The surface this nanobody covers is a stretch of strands and adjoining loops on the 10 kDa chaperonin from Rhodospirillales, where isoleucines, prolines and aromatic rings lie among acidic side chains.

The target sequence is: MAIAERVIFQPYVEAKRGGGVKPGLPVACRSPEDGQRRAEKAMAGGMIVGGHVVRIMADEDAGDYGEPEFLHVYGRVPEAA

The starting nanobody is: DVQLVESGGGLVQPGGSLRLSCAASGFTFSRYSMGWFRQAPGKEREFIGAIYPRMDVTFYAVSVKGRFTISRDNSKNTLYLQMNSLRPEDTAVYYCAARRGFGALRKGNFDYWGQGTLVTVSS

Modelled complex:
């Protein structure tokens, strides 16, 4: 079994209905540090209202995606499920 | 009374395309992770791909990556699977599955399942 790390930066933008957010285009990141850097830059630039940096450990050949780890949370994000 | 109802299956030639739909009811669709699985005769049910709730993040099995695309429409409570460049080995019953929230995306972690729609890829 080969476990791989997947790190994703999920930005959120203002939803039209007000008070809410919707997902923008997720960004595959090379590492947790790369994800943090991308998220901090996007937040500082004012183009997004929030974001998640998420790590998933996966055995992609087996189709086994582990529980996501929310490494960093920025600004406004959707309510927890 | 949770229901997941798959549709869109059928007979298609190799190289062809099909779009599957999964109509969901009985739960707050936008809060659920949704997945597609398939099962060929005599084989175990196989992960195809999944999508998290409230994120635009998708995952795919290596065997279908680049050929299949998962999407969801929360306004219609519907999950989709666009299948392109179909091969005979894609022949299977395709199942829609759901689980609340974020969690591991493996077959044992999905609570609700549809009854399946048959896709046959043959000349």
């Amino acid at each position: 079994m080969a476990i791989a790390e997947r790190v994703i930066f999920q930005p959120y933008v203002e939803a039209k209905r007000g008070g809410g957010v919707k997902p923008g285009l997720p960004v595959a990141c090379r590492s947790p540090e790369d994800g943090q850097r991308r998220a901090e830059k996007a937040m500082a630039g004012g183009m997004i209202v929030g974001g998640h940096v998420v790590r998933i450990m996966a055995d992609e050949d087996a189709g086994d995606y582990g529980e996501p780890e929310f490494l960093h949370v920025y600004g406004r994000v959707p309510e927890a499920a | 009374d949770v229901q997941l109802v798959e549709s869109g299956g059928g007979l298609v030639q190799p190289g062809g395309s099909l779009r599957l739909s999964c109509a969901a009811s009985g739960f707050t669709f936008s809060r659920y992770s949704m997945g597609w699985f398939r099962q060929a005769p005599g084989k175990e049910r196989e992960f195809i791909g999944a999508i998290y709730p409230r994120m635009d993040v998708t995952f795919y099995a290596v065997s279908v990556k680049g050929r299949f695309t998962i999407s969801r429409d929360n306004s219609k409570n519907t999950l989709y699977l666009q299948m392109n460049s179909l091969r005979p080995e894609d022949t299977a019953v395709y199942y829609c599955a759901a689980r609340r929230g974020f969690g591991a995306l493996r077959k044992g972690n999905f609570d609700y399942w549809g009854q399946g729609t048959l896709v046959t890829v043959s000349s």

Residues are numbered sequentially along each chain, not by an antibody scheme. All structures here are predicted, and every binding outcome is computed from them rather than measured. At the start, the binder meets the target mainly through CDR2 and CDR3, with help from CDR1 and the framework. Each trial alters the current lead, meaning the best design so far.

The first trial makes the change D56S in CDR2. The binder's Asp56 rests against target Pro23 and Pro26, and its backbone hydrogen-bonds to Gln10. What D56S produces is tighter predicted binding, and the change is carried forward. Ser56 keeps the backbone bond and adds hydrogen bonds to target Gln10 and the backbone of Gly24, though it leaves Pro26. The new bonds may help, as may removing a charge from beside the prolines.

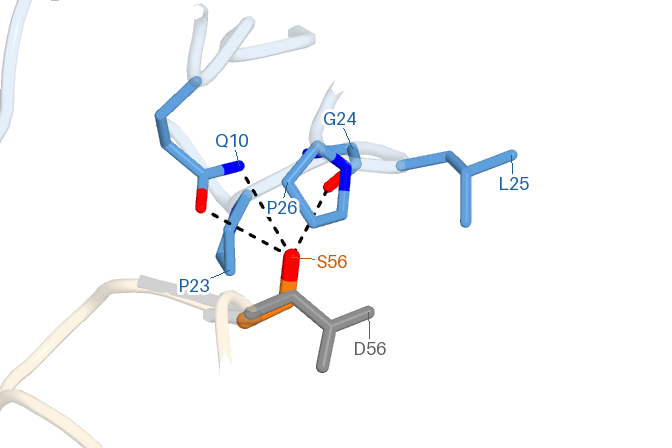
D56S beside target Gln10, Pro23, Gly24 and Pro26, with the old side chain gray, the new one orange and target residues blue. Each close-up shows one of several predicted models, with close polar atoms joined by dashes; the text counts only contacts that most of the models share.

The next trial combines M55R and F102Y. The binder's Met55 lies against target Gln10, His52 and Phe70, while Phe102, in CDR3, covers target Pro68 and Phe70. In silico, affinity declines steeply relative to the current lead. The binder shifts, with the Arg55 backbone bonding to target Tyr12 and Tyr102 trading target Phe70 for Glu67. Both changes add polarity near Phe70, but this trial cannot separate their effects.

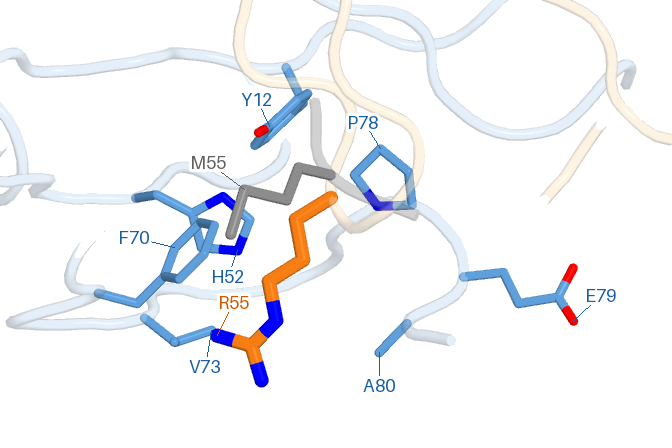
M55R near target Tyr12, His52 and Phe70, with the old binder laid onto the new pose.

Y52M replaces a CDR2 tyrosine that sits against target Ile56 and Pro68. After this change, the binder is predicted to hold the target more loosely than the current lead does. Met52 reaches the same partners, although the binder's Ser56 loses a hydrogen bond to target Gln10. A flexible chain probably fills this space less well than a broad, rigid ring.

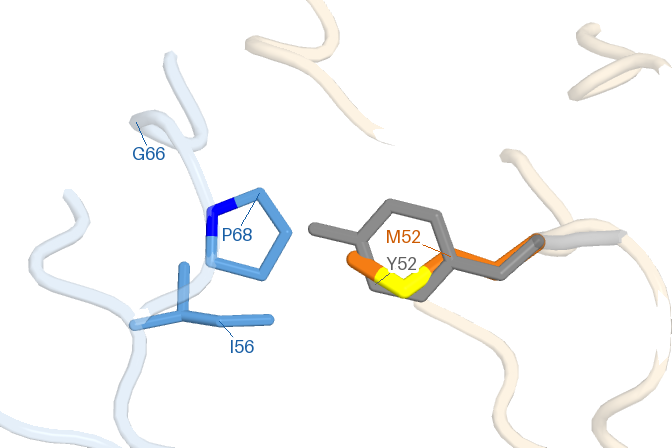
Y52M with target Ile56, Gly66 and Pro68.

M55W puts tryptophan where the binder's methionine touches target Gln10, His52 and Phe70. The mutant should bind far less avidly than the current lead, according to the prediction. No reliable bound arrangement emerges, so there are no new contacts to read. The double ring may be too bulky for a site that accommodates a slender chain.

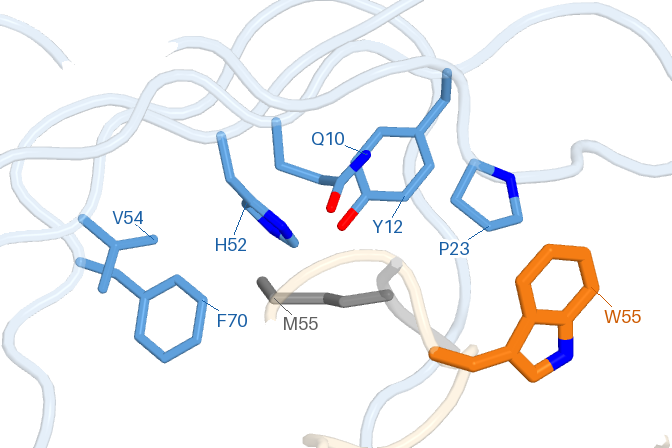
M55W laid onto the earlier design's pose, near target Gln10, His52 and Phe70.

Y52H tries a smaller, more polar ring in place of the tyrosine that meets target Ile56 and Pro68. What it produces in the model is much weaker binding, and the binder cannot be placed with confidence. Histidine plausibly offers too little nonpolar surface to these hydrophobic partners.

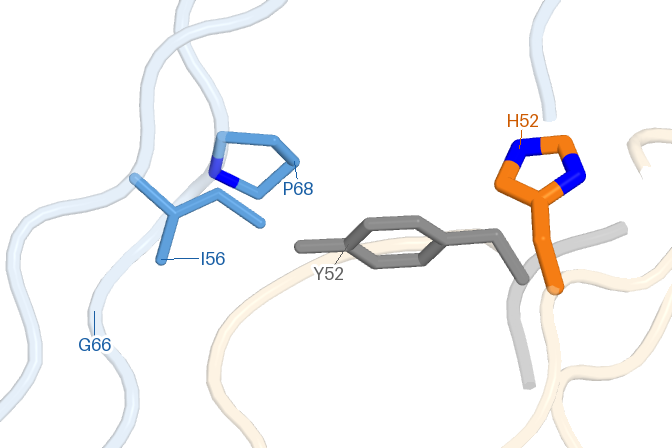
Y52H with target Ile56, Gly66 and Pro68.

R54F and M55R alter neighbors in CDR2. Arg54 leans on target Pro78 and hydrogen-bonds to the backbone of Glu79, while Met55 contacts target Gln10, His52 and Phe70. Computed affinity falls far below that of the current lead. There is no dependable pose to inspect. Phenylalanine cannot supply arginine's hydrogen bond, and position 55 acquires a charge, so either change could be responsible.

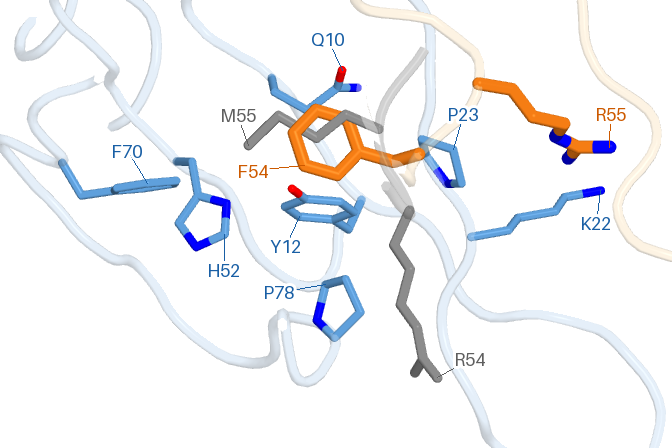
R54F and M55R laid onto the earlier design's pose, near target Gln10, His52, Phe70 and Pro78.

F59I removes a CDR2 ring that spans target Arg6, Ile8, Ile56 and Tyr65. After F59I, the binder is expected to grip much more loosely than the current lead. The prediction settles on no convincing complex. Isoleucine is still hydrophobic, so the likely difficulty is shape: it is shorter and branches right next to the backbone.

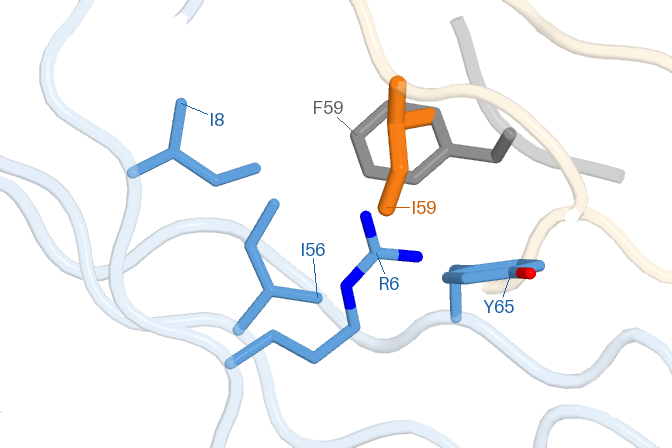
F59I among target Arg6, Ile8, Ile56 and Tyr65.

Another trial pairs M55D with F59I, altering both the methionine beside target His52 and Phe70 and the ring over target Arg6, Ile8, Ile56 and Tyr65. This mutant is predicted to bind far less avidly than the current lead. In a shifted pose, Asp55 only grazes target Pro23, and Ile59 retains just target Ile56 and Tyr65. Since F59I alone is already costly, the aspartate's share is unknown.

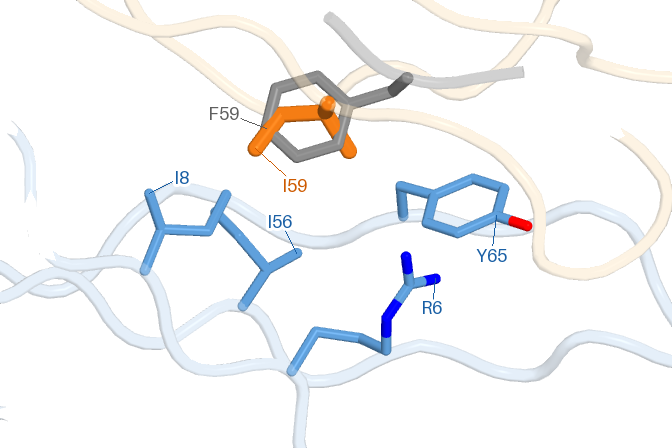
The F59I change of this pair, with target Arg6, Ile8, Ile56 and Tyr65.

Y52A and F59V shrink two binder rings that share target Ile56, with Tyr52 also reaching target Pro68 and Phe59 reaching target Arg6, Ile8 and Tyr65. What the pair produces is far weaker modelled binding, with no trustworthy pose. Losing both rings probably strips away much of the hydrophobic center of the interface.

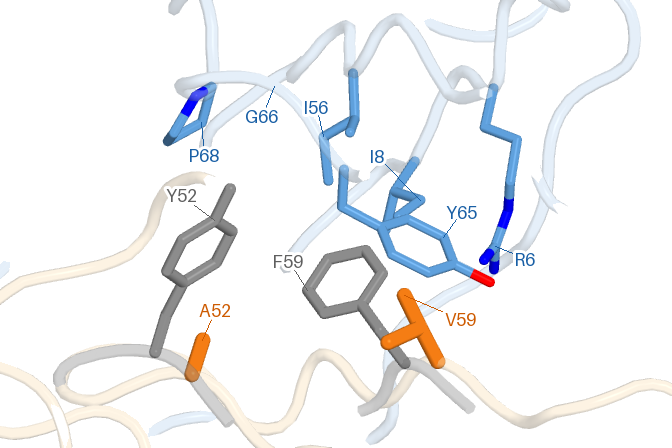
Y52A and F59V with target Arg6, Ile8, Ile56, Tyr65 and Pro68.

G103R adds a long, charged side chain to CDR3, where glycine only brushes target Gly66, Glu67 and Pro68. In silico, affinity declines relative to the current lead. Arg103 makes glancing contact with target Glu67 but forms no salt bridge, and contacts elsewhere rearrange. The loop may need glycine's small size or backbone freedom.

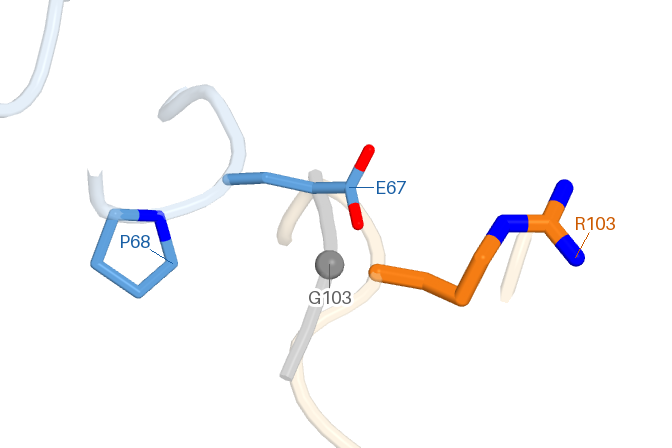
G103R beside target Glu67 and Pro68.

F59L substitutes leucine for the binder's ring on target Arg6, Ile8, Ile56 and Tyr65. After F59L, the modelled binder holds on about as tightly as the current lead, which stays in place. Leu59 keeps target Ile56 and Tyr65 and gives up the others. An aromatic ring thus seems dispensable here, and leucine, branching farther from the backbone, may fit where isoleucine does not.

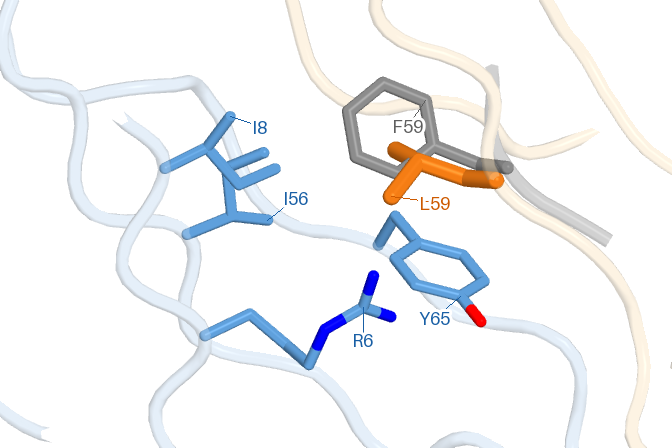
F59L among target Arg6, Ile8, Ile56 and Tyr65.

S33T and A104H come together. Ser33, in CDR1, has no consistent contact with the target, and Ala104, in CDR3, touches only target Gly66. The mutant is expected to bind more avidly than the current lead, and both changes join D56S. His104 hydrogen-bonds to target Asp64 and lies along Asp64, Tyr65 and Gly66, while the binder's Thr33 still has no steady partner. In CDR2, bonds to target Gln10 are partly lost, and the Thr58 backbone gains one to target Arg6. The histidine's contacts offer a plausible explanation, but neither change is tested alone.

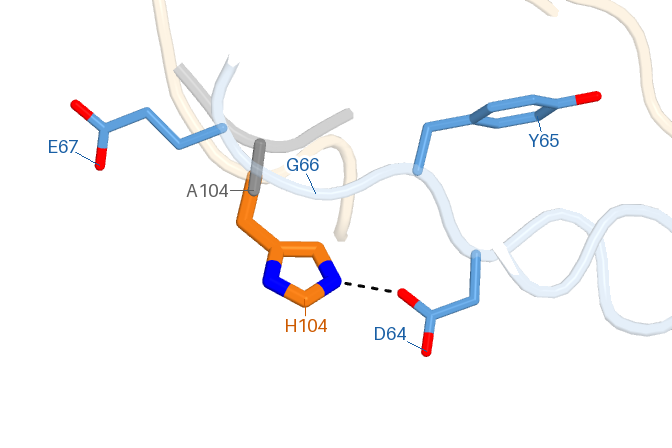
A104H beside target Asp64, Tyr65, Gly66 and Glu67.

S56L replaces the binder's serine, which now touches target Pro26 and hydrogen-bonds to Gln10 and the backbone of Gly24. What S56L produces is tighter predicted binding, making this variant the current lead. Leu56 gives up the bond to target Gly24, keeps its backbone bond to Gln10 and covers both Pro23 and Pro26. Nonpolar contact with the proline rings appears to be worth more than serine's hydroxyl.

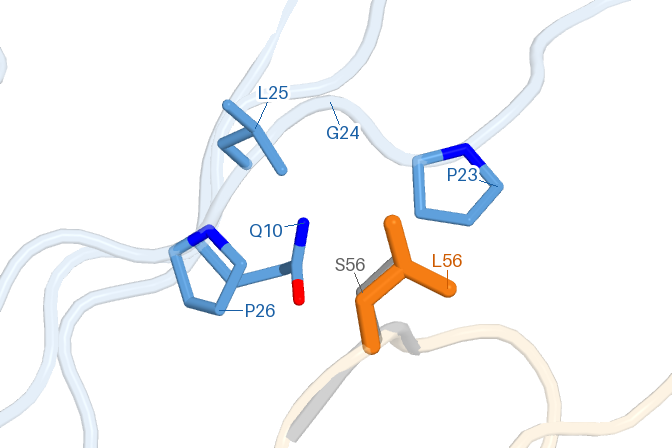
S56L with target Gln10, Pro23, Gly24 and Pro26.

Y52V and H104L change both main binding loops. Tyr52 rests on target Ile56 and Pro68, and His104 engages target Asp64 through Gly66. Computed affinity drops sharply relative to the current lead. Val52 has no steady contact, Leu104 merely skims target Asp64 and Tyr65, and the backbone bond between binder Leu105 and target Tyr65 disappears. Both sites lose contact, so both may contribute.

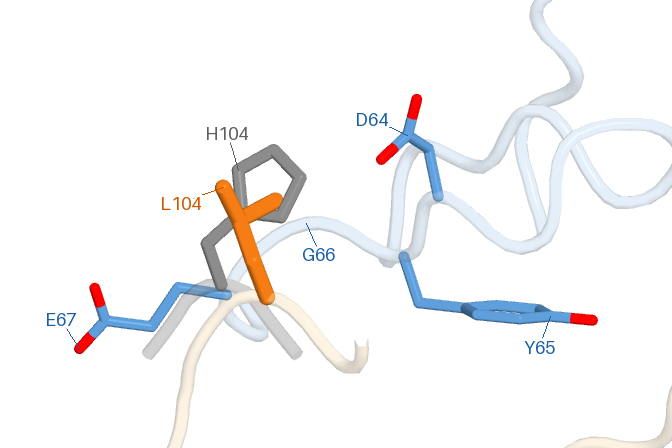
H104L beside target Asp64, Tyr65, Gly66 and Glu67.

T58V exchanges a hydroxyl for a methyl group on a CDR2 residue whose backbone bonds to target Arg6. After T58V, the binder's predicted hold is looser than that of the current lead. Val58 makes no lasting contact with the target. Valine has the same backbone groups, so the contacts do not explain why the bond goes; the hydroxyl may help position the strand.

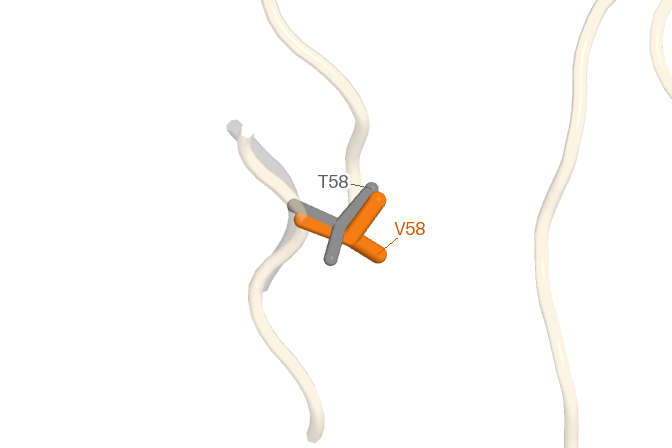
T58V, with no target residue close enough to be drawn.

G103S places a small side chain on the CDR3 glycine, which now lightly touches target Tyr65 through Pro68. By the prediction, this mutant should bind less avidly than the current lead. Ser103 loses the faint contact with target Pro68 and gains none. Since serine and arginine both fall short, glycine's flexibility is a reasonable explanation.

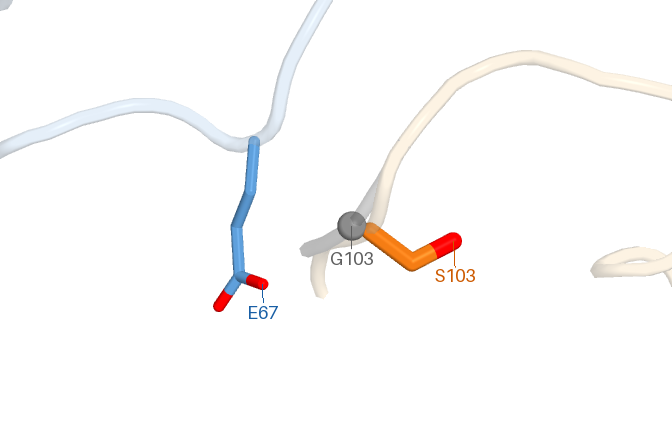
G103S beside target Glu67.

L56Y enlarges the binder residue that covers target Pro23 and Pro26 and bonds through its backbone to Gln10. What L56Y produces in the model is much weaker binding. Tyr56 keeps only target Pro23, and the binder's Arg54, Met55 and Thr58 lose contacts too. The ring is probably too large and unseats the surrounding loop.

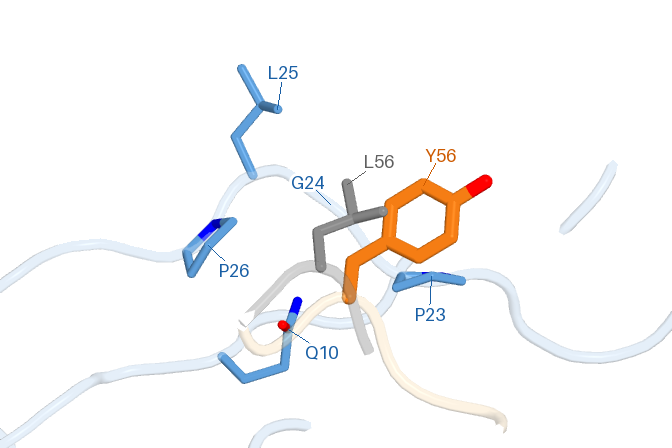
L56Y with target Gln10, Pro23, Gly24 and Pro26.

M55R is now made alone, replacing the methionine against target Gln10, His52 and Phe70. In silico, affinity declines greatly relative to the current lead. Arg55 hydrogen-bonds to target His52 and, through its backbone, to Tyr12. However, the binder shifts, pulling its Leu56 from target Gln10 and Pro26 and its Arg54 from target Pro78. The new bonds apparently do not repay that displacement, which may also help explain the earlier pairs containing M55R.

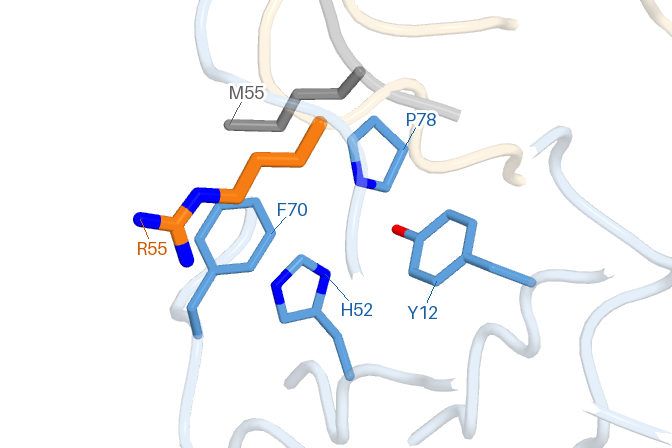
M55R near target Tyr12, His52, Phe70 and Pro78, with the old binder laid onto the new pose.

The best design overall carries S33T, D56L (by way of serine) and A104H, and is predicted to bind far more tightly than the start, with a confidently modelled interface.

Its sequence is: DVQLVESGGGLVQPGGSLRLSCAASGFTFSRYTMGWFRQAPGKEREFIGAIYPRMLVTFYAVSVKGRFTISRDNSKNTLYLQMNSLRPEDTAVYYCAARRGFGHLRKGNFDYWGQGTLVTVSS

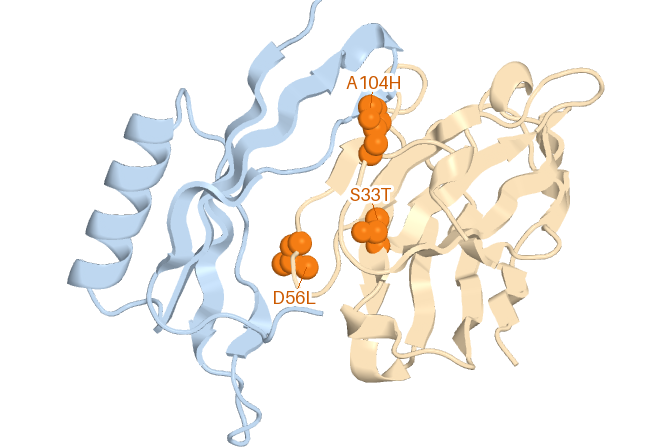
The whole final complex, with the target pale blue, the binder pale orange and side chains that differ from the start as orange spheres.

For this target, the predictions favor a CDR2 with closely fitted, largely nonpolar side chains. These are Tyr52 on target Ile56 and Pro68, Met55 on target His52 and Phe70, Leu56 on target Pro23 and Pro26, and phenylalanine or leucine at 59 on target Ile56 and Tyr65. Threonine is preferred to valine at binder position 58. In CDR3, the favored design has Phe102 over target Pro68 and Phe70, glycine at 103, and His104, tested only together with Thr33, bonding to target Asp64. Backbone hydrogen bonds to target Arg6, Gln10 and Tyr65 accompany this packing.

The predictions disfavor smaller replacements for the binder's Tyr52, arginine or tryptophan at 55, aspartate or a bulky ring at 56, branching next to the backbone at 59, and a side chain at 103. Throughout, they reward side chains that fit the existing pose more than extra hydrogen bonds gained by disturbing it.